# Reading a minibinder's interface with a Prevotella SMI1/KNR4 protein

The target is an SMI1/KNR4 family protein from Prevotella, possibly a single domain of it.

Target sequence: MNKQNTFALKIEGNKQCFGYLEALNTFRFSNNRRFPTSYISFVKQYGYGLTANNFHIYIPLDTYGDSLFIRTNEIRSTYFSDIINGDIWFDIDPNVTPTILRNLYPFASSDNGEYLFWDINSSDDSGEEMDIYITDFRGIELKKVASNLYEFICKITNANSYKEIMPFATQPLPSVFKAYTLNNTILNG

Its site spans loops, strands and a helical edge, mixing aromatic and charged side chains. Facing it is a three-helix minibinder of 63 residues.

Starting binder: MLSAEDYRAIFNRAFPDFFPTLERMRELGVDPEVQRVFREGTFRYLRKNIPVFAEPYLAAKRQ

Here is the predicted structure of the unmutated complex.
Amino acid sequence: MNKQNTFALKIEGNKQCFGYLEALNTFRFSNNRRFPTSYISFVKQYGYGLTANNFHIYIPLDTYGDSLFIRTNEIRSTYFSDIINGDIWFDIDPNVTPTILRNLYPFASSDNGEYLFWDINSSDDSGEEMDIYITDFRGIELKKVASNLYEFICKITNANSYKEIMPFATQPLPSVFKAYTLNNTILNG
Amino acid sequence: MLSAEDYRAIFNRAFPDFFPTLERMRELGVDPEVQRVFREGTFRYLRKNIPVFAEPYLAAKRQ
């Protein structure tokens, strides 16, 4: 069986919104790296919507509040700040350090309050991918769950692996992408 | 320290309408940004106020 660099989500909805695609070419992280190749492929294939009925994978949008760059900053200014300042009830996992947090780039969230991060200093053999971490739903533990977005989506939709990411789920998530139809003036404006 | 199981039980007790409301918003075509504010606000509020929500759960569990 071939290892496949493909996505197999069935698209639902009337019209996909791909957002500001030029950002995929021009964006650089603080370490001068580009977006992971699997993320670029995902955005170009699906756009913005609800992945597997549970995850919002944020994409570059202009001024819309769900734009990747707005969401990244918002998650850092709230979630990371709340943890670091002790403004939440839980102590964080001791192995979550300021160095690790500086390397984590928020790019998605779940309906259960989990966040997904890239570790921008990680790499696969190709140099084109970044490790993906998820919080537990309490928000205090971080777990590496995939080395690229192809693997992540495969795991959450597969009967043999979905509990690695979602231990309280009773079945794999559906292989569906529900595309959002957003106002073009807001997205392109 | 509360387990992931305890936290889920506390969440479900405190916000029993959360998932039905979110599903209803999606059925009605509510703007995704509004849905996010509801979702994120609920989880952030719980995480910042867990002792208020946890004590009734823990007291009942000790019964």

All structures and effects on binding here are computed by a model, not measured. Each round makes two binder edits to the parent sequence, meaning the best design so far, so an outcome belongs to the pair.

## Around the target's Asp111

What happens with phenylalanine in place of Met1 and asparagine in place of Arg26? The pair is predicted to impair binding greatly. Phe1, at the binder's tip, only grazes the target's Arg138. Arg26, in the second helix, lies against the target's Leu50 and forms a salt bridge with Asp111, while the short, neutral asparagine holds neither. That loss is the likelier cause.

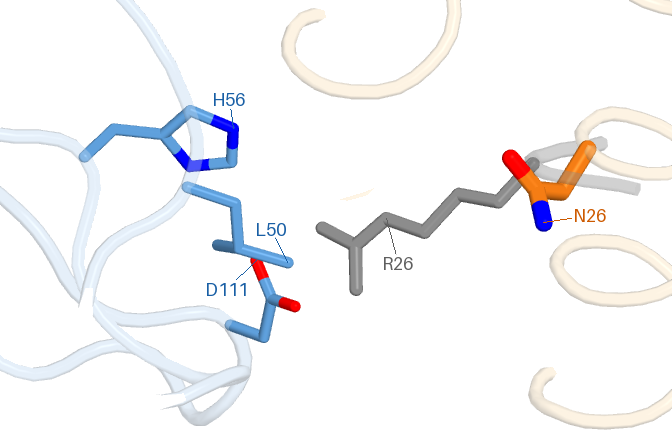
Asparagine in place of Arg26 near the target's Leu50, His56 and Asp111, with the old side chain gray, the new one orange and target residues blue. Throughout, dashed lines are the polar contacts of just the one model drawn; the text goes by what most predictions agree on, which may be fewer bonds.

How does the design fare with leucine in place of Phe19 and tyrosine in place of Phe43? Predicted binding is much impaired. In the second helix, the smaller Leu19 loses touch with the target's Asp111. In the third, Tyr43 keeps the old contacts, reaches the target's Phe137 and hydrogen-bonds to the Asp111 backbone. Added contacts alone evidently do not guarantee a gain.

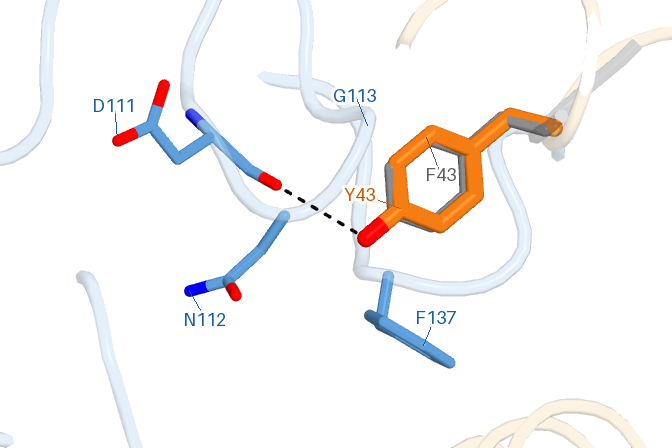
Tyrosine in place of Phe43, with the target's Asp111, Asn112, Gly113 and Phe137.

What about valine in place of Glu33 and histidine in place of Phe43? These edits are predicted to improve binding, and both enter the parent sequence. Val33, early in the third helix, gives up a backbone hydrogen bond to the target's Tyr64 but rests against Tyr64, Gly65 and Asp66, removing a negative charge from that acid's neighborhood. His43 hydrogen-bonds to the backbone of the target's Asp111 and Gly113, which phenylalanine's ring cannot do.

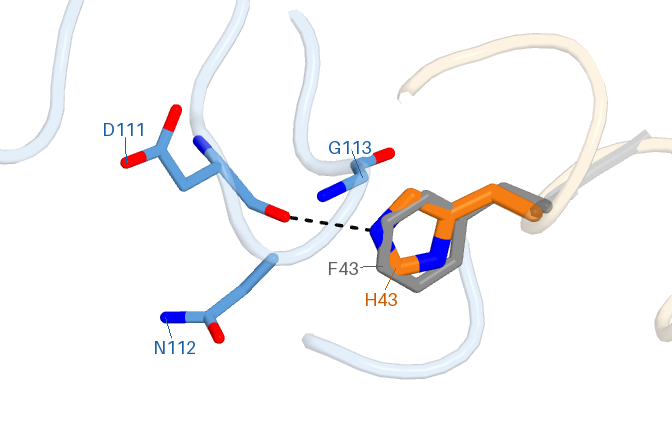
Histidine in place of Phe43, with the target's Asp111, Asn112 and Gly113.

## The start of the third helix and its neighbors

Does it matter if the binder has proline in place of Asp31 and aspartate in place of Val33? Predicted binding is essentially unchanged, and the parent sequence stays. Asp31, in the loop before the third helix, hydrogen-bonds to the target's Tyr64, which proline hardly meets. Asp33 now bonds to that tyrosine instead, so one edit may compensate for the other.

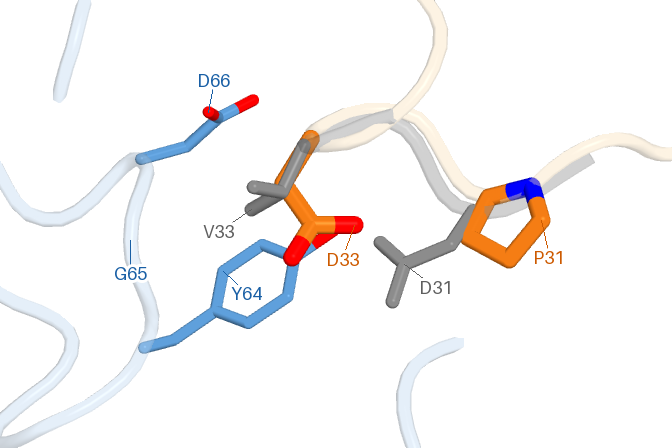
Aspartate in place of Val33 and proline in place of Asp31, with the target's Tyr64, Gly65 and Asp66.

What follows from tryptophan in place of Phe19 and aspartate in place of Arg36? Binding is predicted to improve, and both edits are kept. Phe19 only brushes the target's Asp111 and Asn112 in the parent sequence, whereas the larger tryptophan settles against them. Arg36 pairs with the target's Asp66 and Glu74 but sits near the like-charged Arg71. Aspartate reverses this, accepting Asp66 as a like-charged neighbor while pairing with Arg71 and hydrogen-bonding to His56 and Tyr58. The binder's Arg39 also gains bonds to the target's His56 and Asn54 backbone.

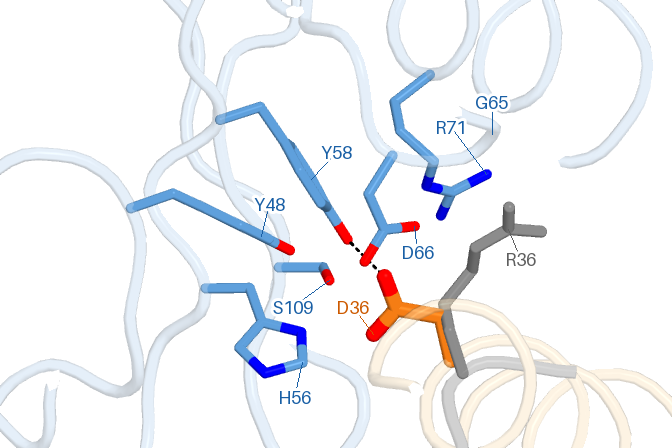
Aspartate in place of Arg36, with target residues including His56, Tyr58, Asp66 and Arg71.

How would tryptophan in place of Asp31 and histidine in place of Val33 behave? They are predicted to impair binding severely, and the model cannot place the binder reliably. Both original residues lie against the target's Tyr64. Two bulky rings may crowd that spot, though their contacts are unknown.

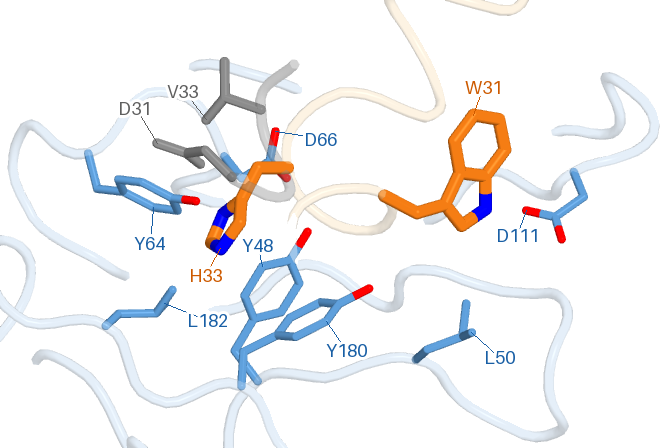
Histidine in place of Val33 and tryptophan in place of Asp31, laid onto the parent's pose near the target's Tyr64 and Asp66.

And asparagine in place of Arg26, with phenylalanine in place of Pro32? Predicted binding is greatly impaired, with no trustworthy arrangement of the complex. Asparagine again lacks the charge to pair with the target's Asp111. Pro32 nestles against the target's Tyr48 and Tyr180, and its rigid ring suits the start of a helix, so either edit could be responsible.

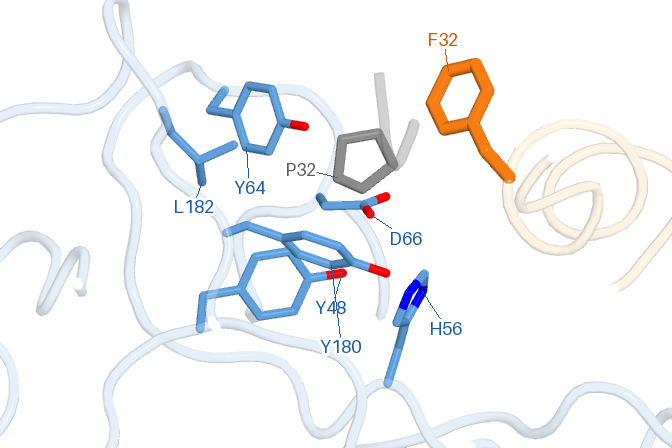
Phenylalanine in place of Pro32, laid onto the parent's pose near the target's Tyr48, Tyr180 and Leu182.

## From the target's Trp89 across the site

What comes of aspartate in place of Ser3 and tyrosine in place of Pro51? The prediction shows little change in binding, so neither is adopted. Near the binder's amino terminus, serine and aspartate alike only skim the target's Arg138. Tyr51, in the third helix, leans on the target's Trp89 as proline does, and the larger ring brings no apparent advantage.

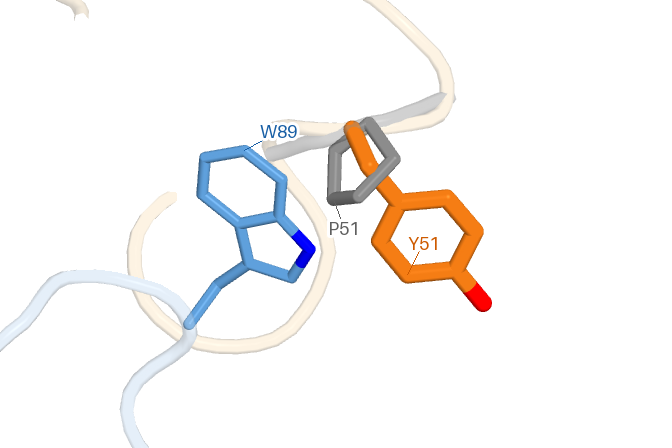
Tyrosine in place of Pro51, beside the target's Trp89.

What is the effect of glutamine in place of Arg26 and tryptophan in place of Arg44? The pair is predicted to impair binding sharply, leaving the binder's position uncertain. Arg44, in the third helix, touches the target's Thr78 and pairs with Asp82, much as Arg26 pairs with Asp111. Neutral replacements can form neither salt bridge, which plausibly explains the loss.

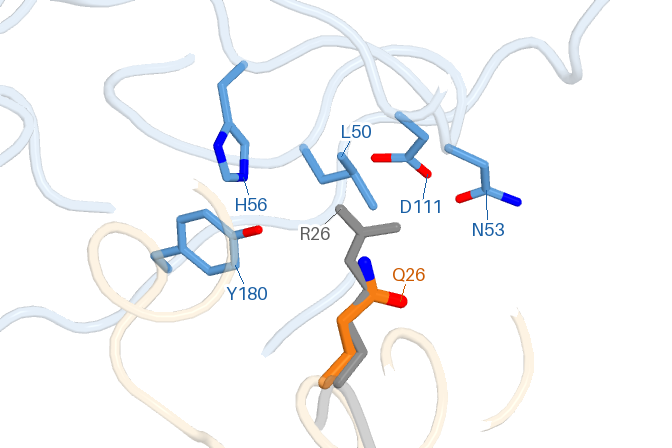
Glutamine in place of Arg26, laid onto the parent's pose near the target's Leu50 and Asp111.

Where do glutamate in place of Asp36 and tyrosine in place of His43 lead? They are predicted to impair binding heavily, and no dependable complex emerges. Glutamate keeps the charge but is longer, perhaps too long for aspartate's fit among the target's His56, Tyr58 and Arg71. Tyrosine may likewise disturb histidine's bonds to the target backbone, and this is its second poor showing at position 43.

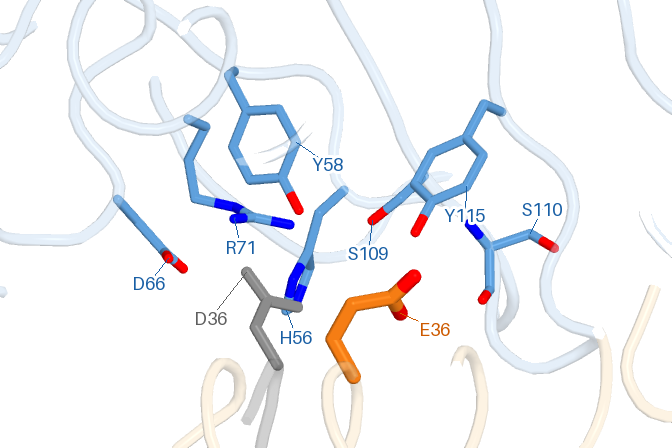
Glutamate in place of Asp36, laid onto the parent's pose near the target's His56, Tyr58 and Arg71.

How about lysine in place of Pro32 and serine in place of Arg47? A large impairment of binding is predicted, again without a reliable placement. Lysine removes the compact ring next to the target's Tyr48 and Tyr180. Arg47, in the third helix, lies along the target's Arg138 and shares a backbone hydrogen bond with Trp89. Serine could keep that bond but probably lacks the reach to touch Arg138.

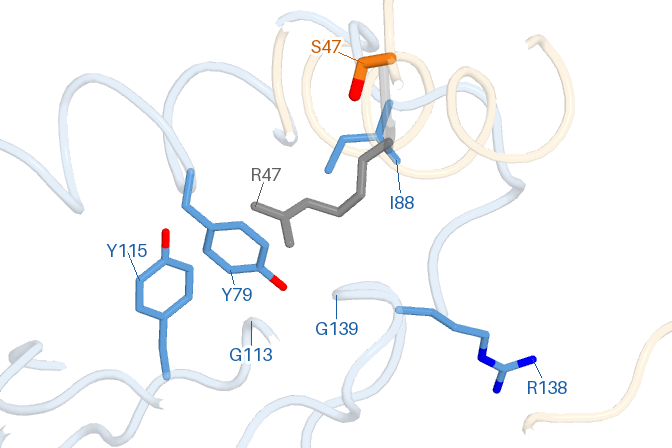
Serine in place of Arg47, laid onto the parent's pose near the target's Ile88, Arg138 and Gly139.

## The target's Phe137 loop and helical edge

What changes with glutamate in place of Ala4 and leucine in place of Phe53? The pair is predicted to improve binding and joins the parent sequence. In the first helix, Ala4 touches the target's Phe137 and Phe168. Glutamate extends that contact to Asp136 and Arg138 and hydrogen-bonds to the Phe137 backbone, despite sharing Asp136's charge. The binder's Phe11 and His43 also come to rest on Phe137. Position 53 has no lasting target contact either way, so Glu4 seems the likelier contributor, though it is not tested alone.

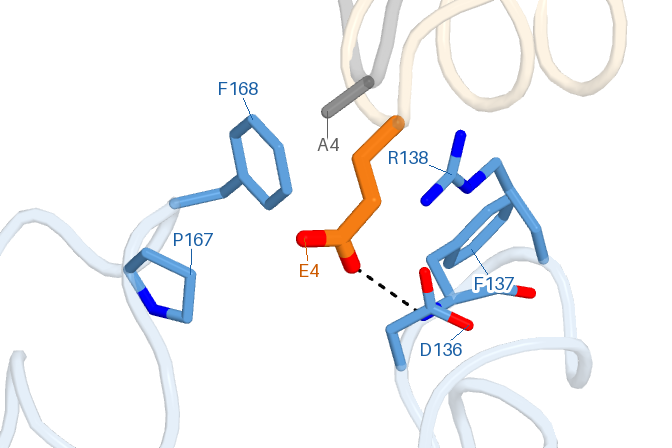
Glutamate in place of Ala4, with the target's Asp136, Phe137, Arg138, Pro167 and Phe168.

How does the interface respond to lysine in place of Arg8 and aspartate in place of Glu40? Binding is predicted to be impaired, although both charges are preserved. Lys8, in the first helix, keeps the target's Phe137 but loses Phe168. Asp40, in the third, still pairs with the target's Arg71 but drops the hydrogen bond to Tyr115. Shape and reach seem to matter alongside charge.

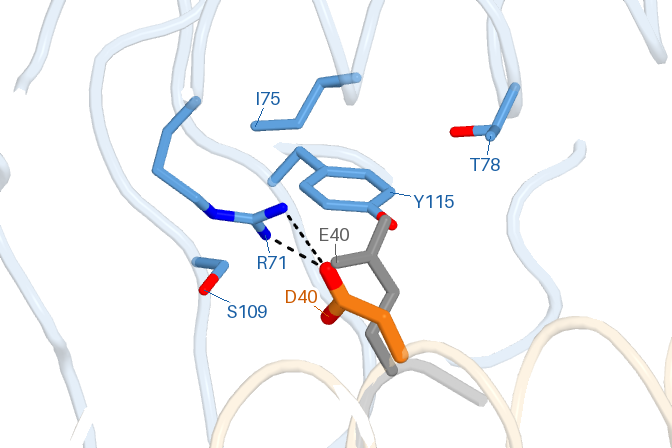
Aspartate in place of Glu40, with target residues including Arg71 and Tyr115.

What results from histidine in place of Asp36 and glutamate in place of His43? Together they are predicted to impair binding substantially. His36 hydrogen-bonds to the target's Arg71 and Glu74 but gives up the salt bridge and the bonds to His56 and Tyr58. Glu43 keeps its bond to the target's Gly113 backbone while losing Asp111 and Phe137. Both positions appear less well matched to their surroundings.

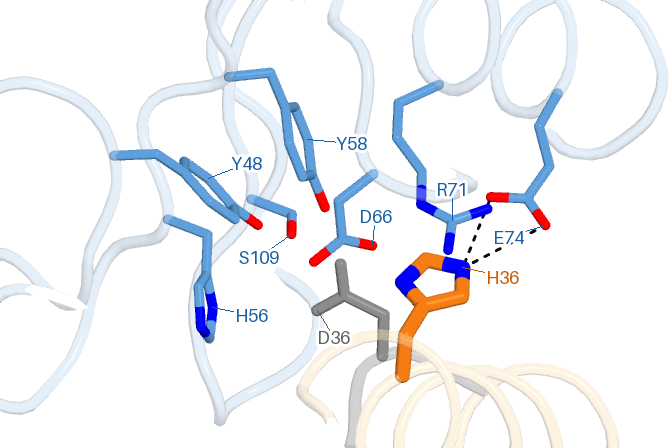
Histidine in place of Asp36, with target residues including His56, Tyr58, Arg71 and Glu74.

What if the binder carries valine in place of Phe11 and isoleucine in place of Arg44? Predicted binding is far more impaired than in the parent sequence. The small valine no longer reaches the target's Phe137 from the first helix. Isoleucine still touches the target's Thr78 but cannot pair with Asp82. Either the aromatic contact or the salt bridge could account for the drop.

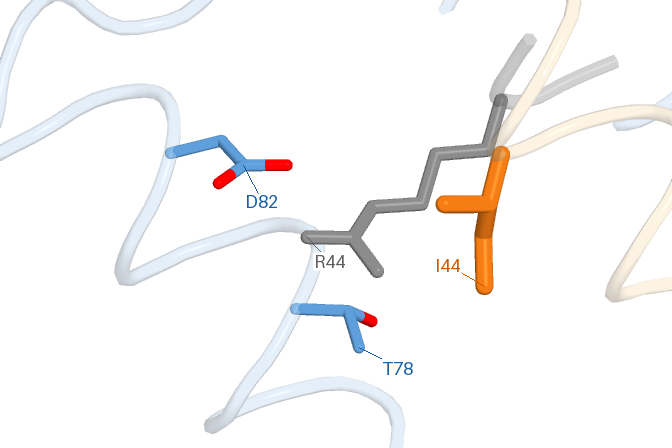
Isoleucine in place of Arg44, with the target's Thr78 and Asp82.

How do lysine in place of Leu22 and tyrosine in place of Arg44 compare? This pair is predicted to impair binding greatly. Lys22, in the second helix, adds a salt bridge to leucine's contact with the target's Asp111. Tyr44, however, leaves the target's Thr78 and scarcely meets Asp82, and the binder's Asp36 loses its pairing with the target's Arg71. The new bridge apparently does not offset these losses.

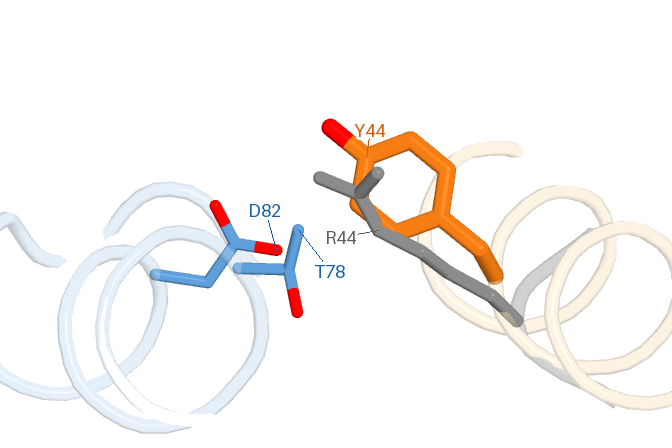
Tyrosine in place of Arg44, with the target's Thr78 and Asp82.

What do leucine in place of Glu40 and proline in place of Lys48 bring? They are predicted to impair binding. Leu40 touches the target's Ser109 but abandons Arg71 and Tyr115. Pro48 forfeits lysine's salt bridges to the target's Asp82 and Asp87 and may distort the third helix. The binder's Arg44 also loses its bridge to Asp82.

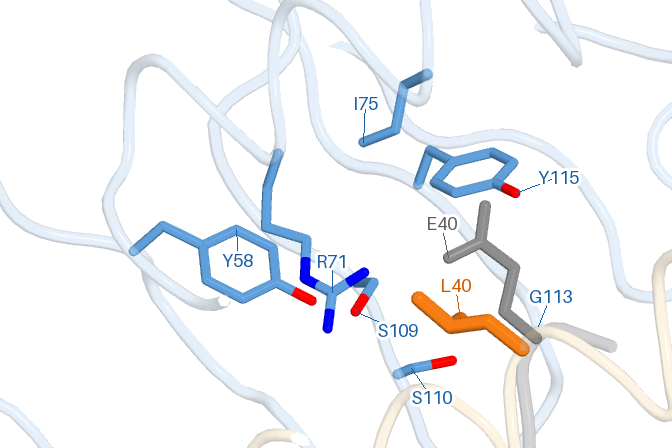
Leucine in place of Glu40, with target residues including Arg71, Ser109 and Tyr115.

## What the target favors

The best design carries Glu4, Trp19, Val33, Asp36, His43 and Leu53. It is predicted to bind far better than the starting design, with a confidently modelled interface.

Final binder: MLSEEDYRAIFNRAFPDFWPTLERMRELGVDPVVQDVFREGTHRYLRKNIPVLAEPYLAAKRQ

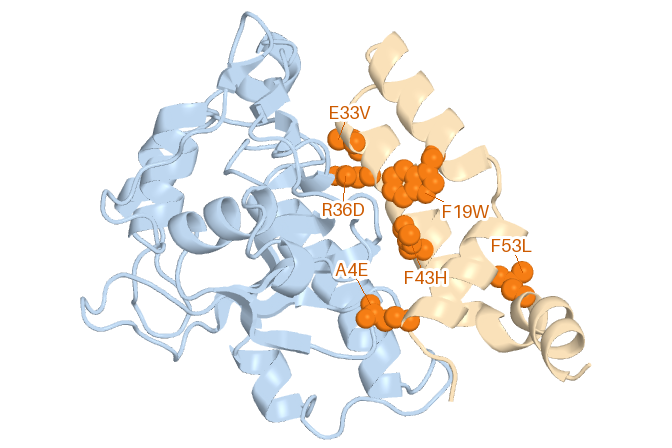
The final complex, with the target pale blue, the binder pale orange and side chains that differ from the start as orange spheres.

Because edits come in pairs, each position's role remains an inference. The predictions favor matched charges: binder Arg26 for the target's Asp111, Arg44 and Lys48 for its Asp82 and Asp87, and acids for its Arg71. Length appears to count, with aspartate at binder position 36 and glutamate at 40.

Against the target's loop from Asp111 to Gly113, they favor a large ring at binder position 19 and a hydrogen-bonding histidine at 43, with Arg39 bonding nearby. Around the target's Phe137, they favor the reach of the binder's Glu4, Arg8, Phe11 and Arg47. Near the target's Tyr64 and Tyr180, compact residues at binder positions 31 to 33 fare best, including Pro32. Positions 3 and 51 look tolerant.

The predictions argue against neutral replacements for Arg26 or Arg44, bulky rings around the start of the third helix, tyrosine at 43 and proline at 48. They also caution against assuming that a swap is harmless because it preserves charge.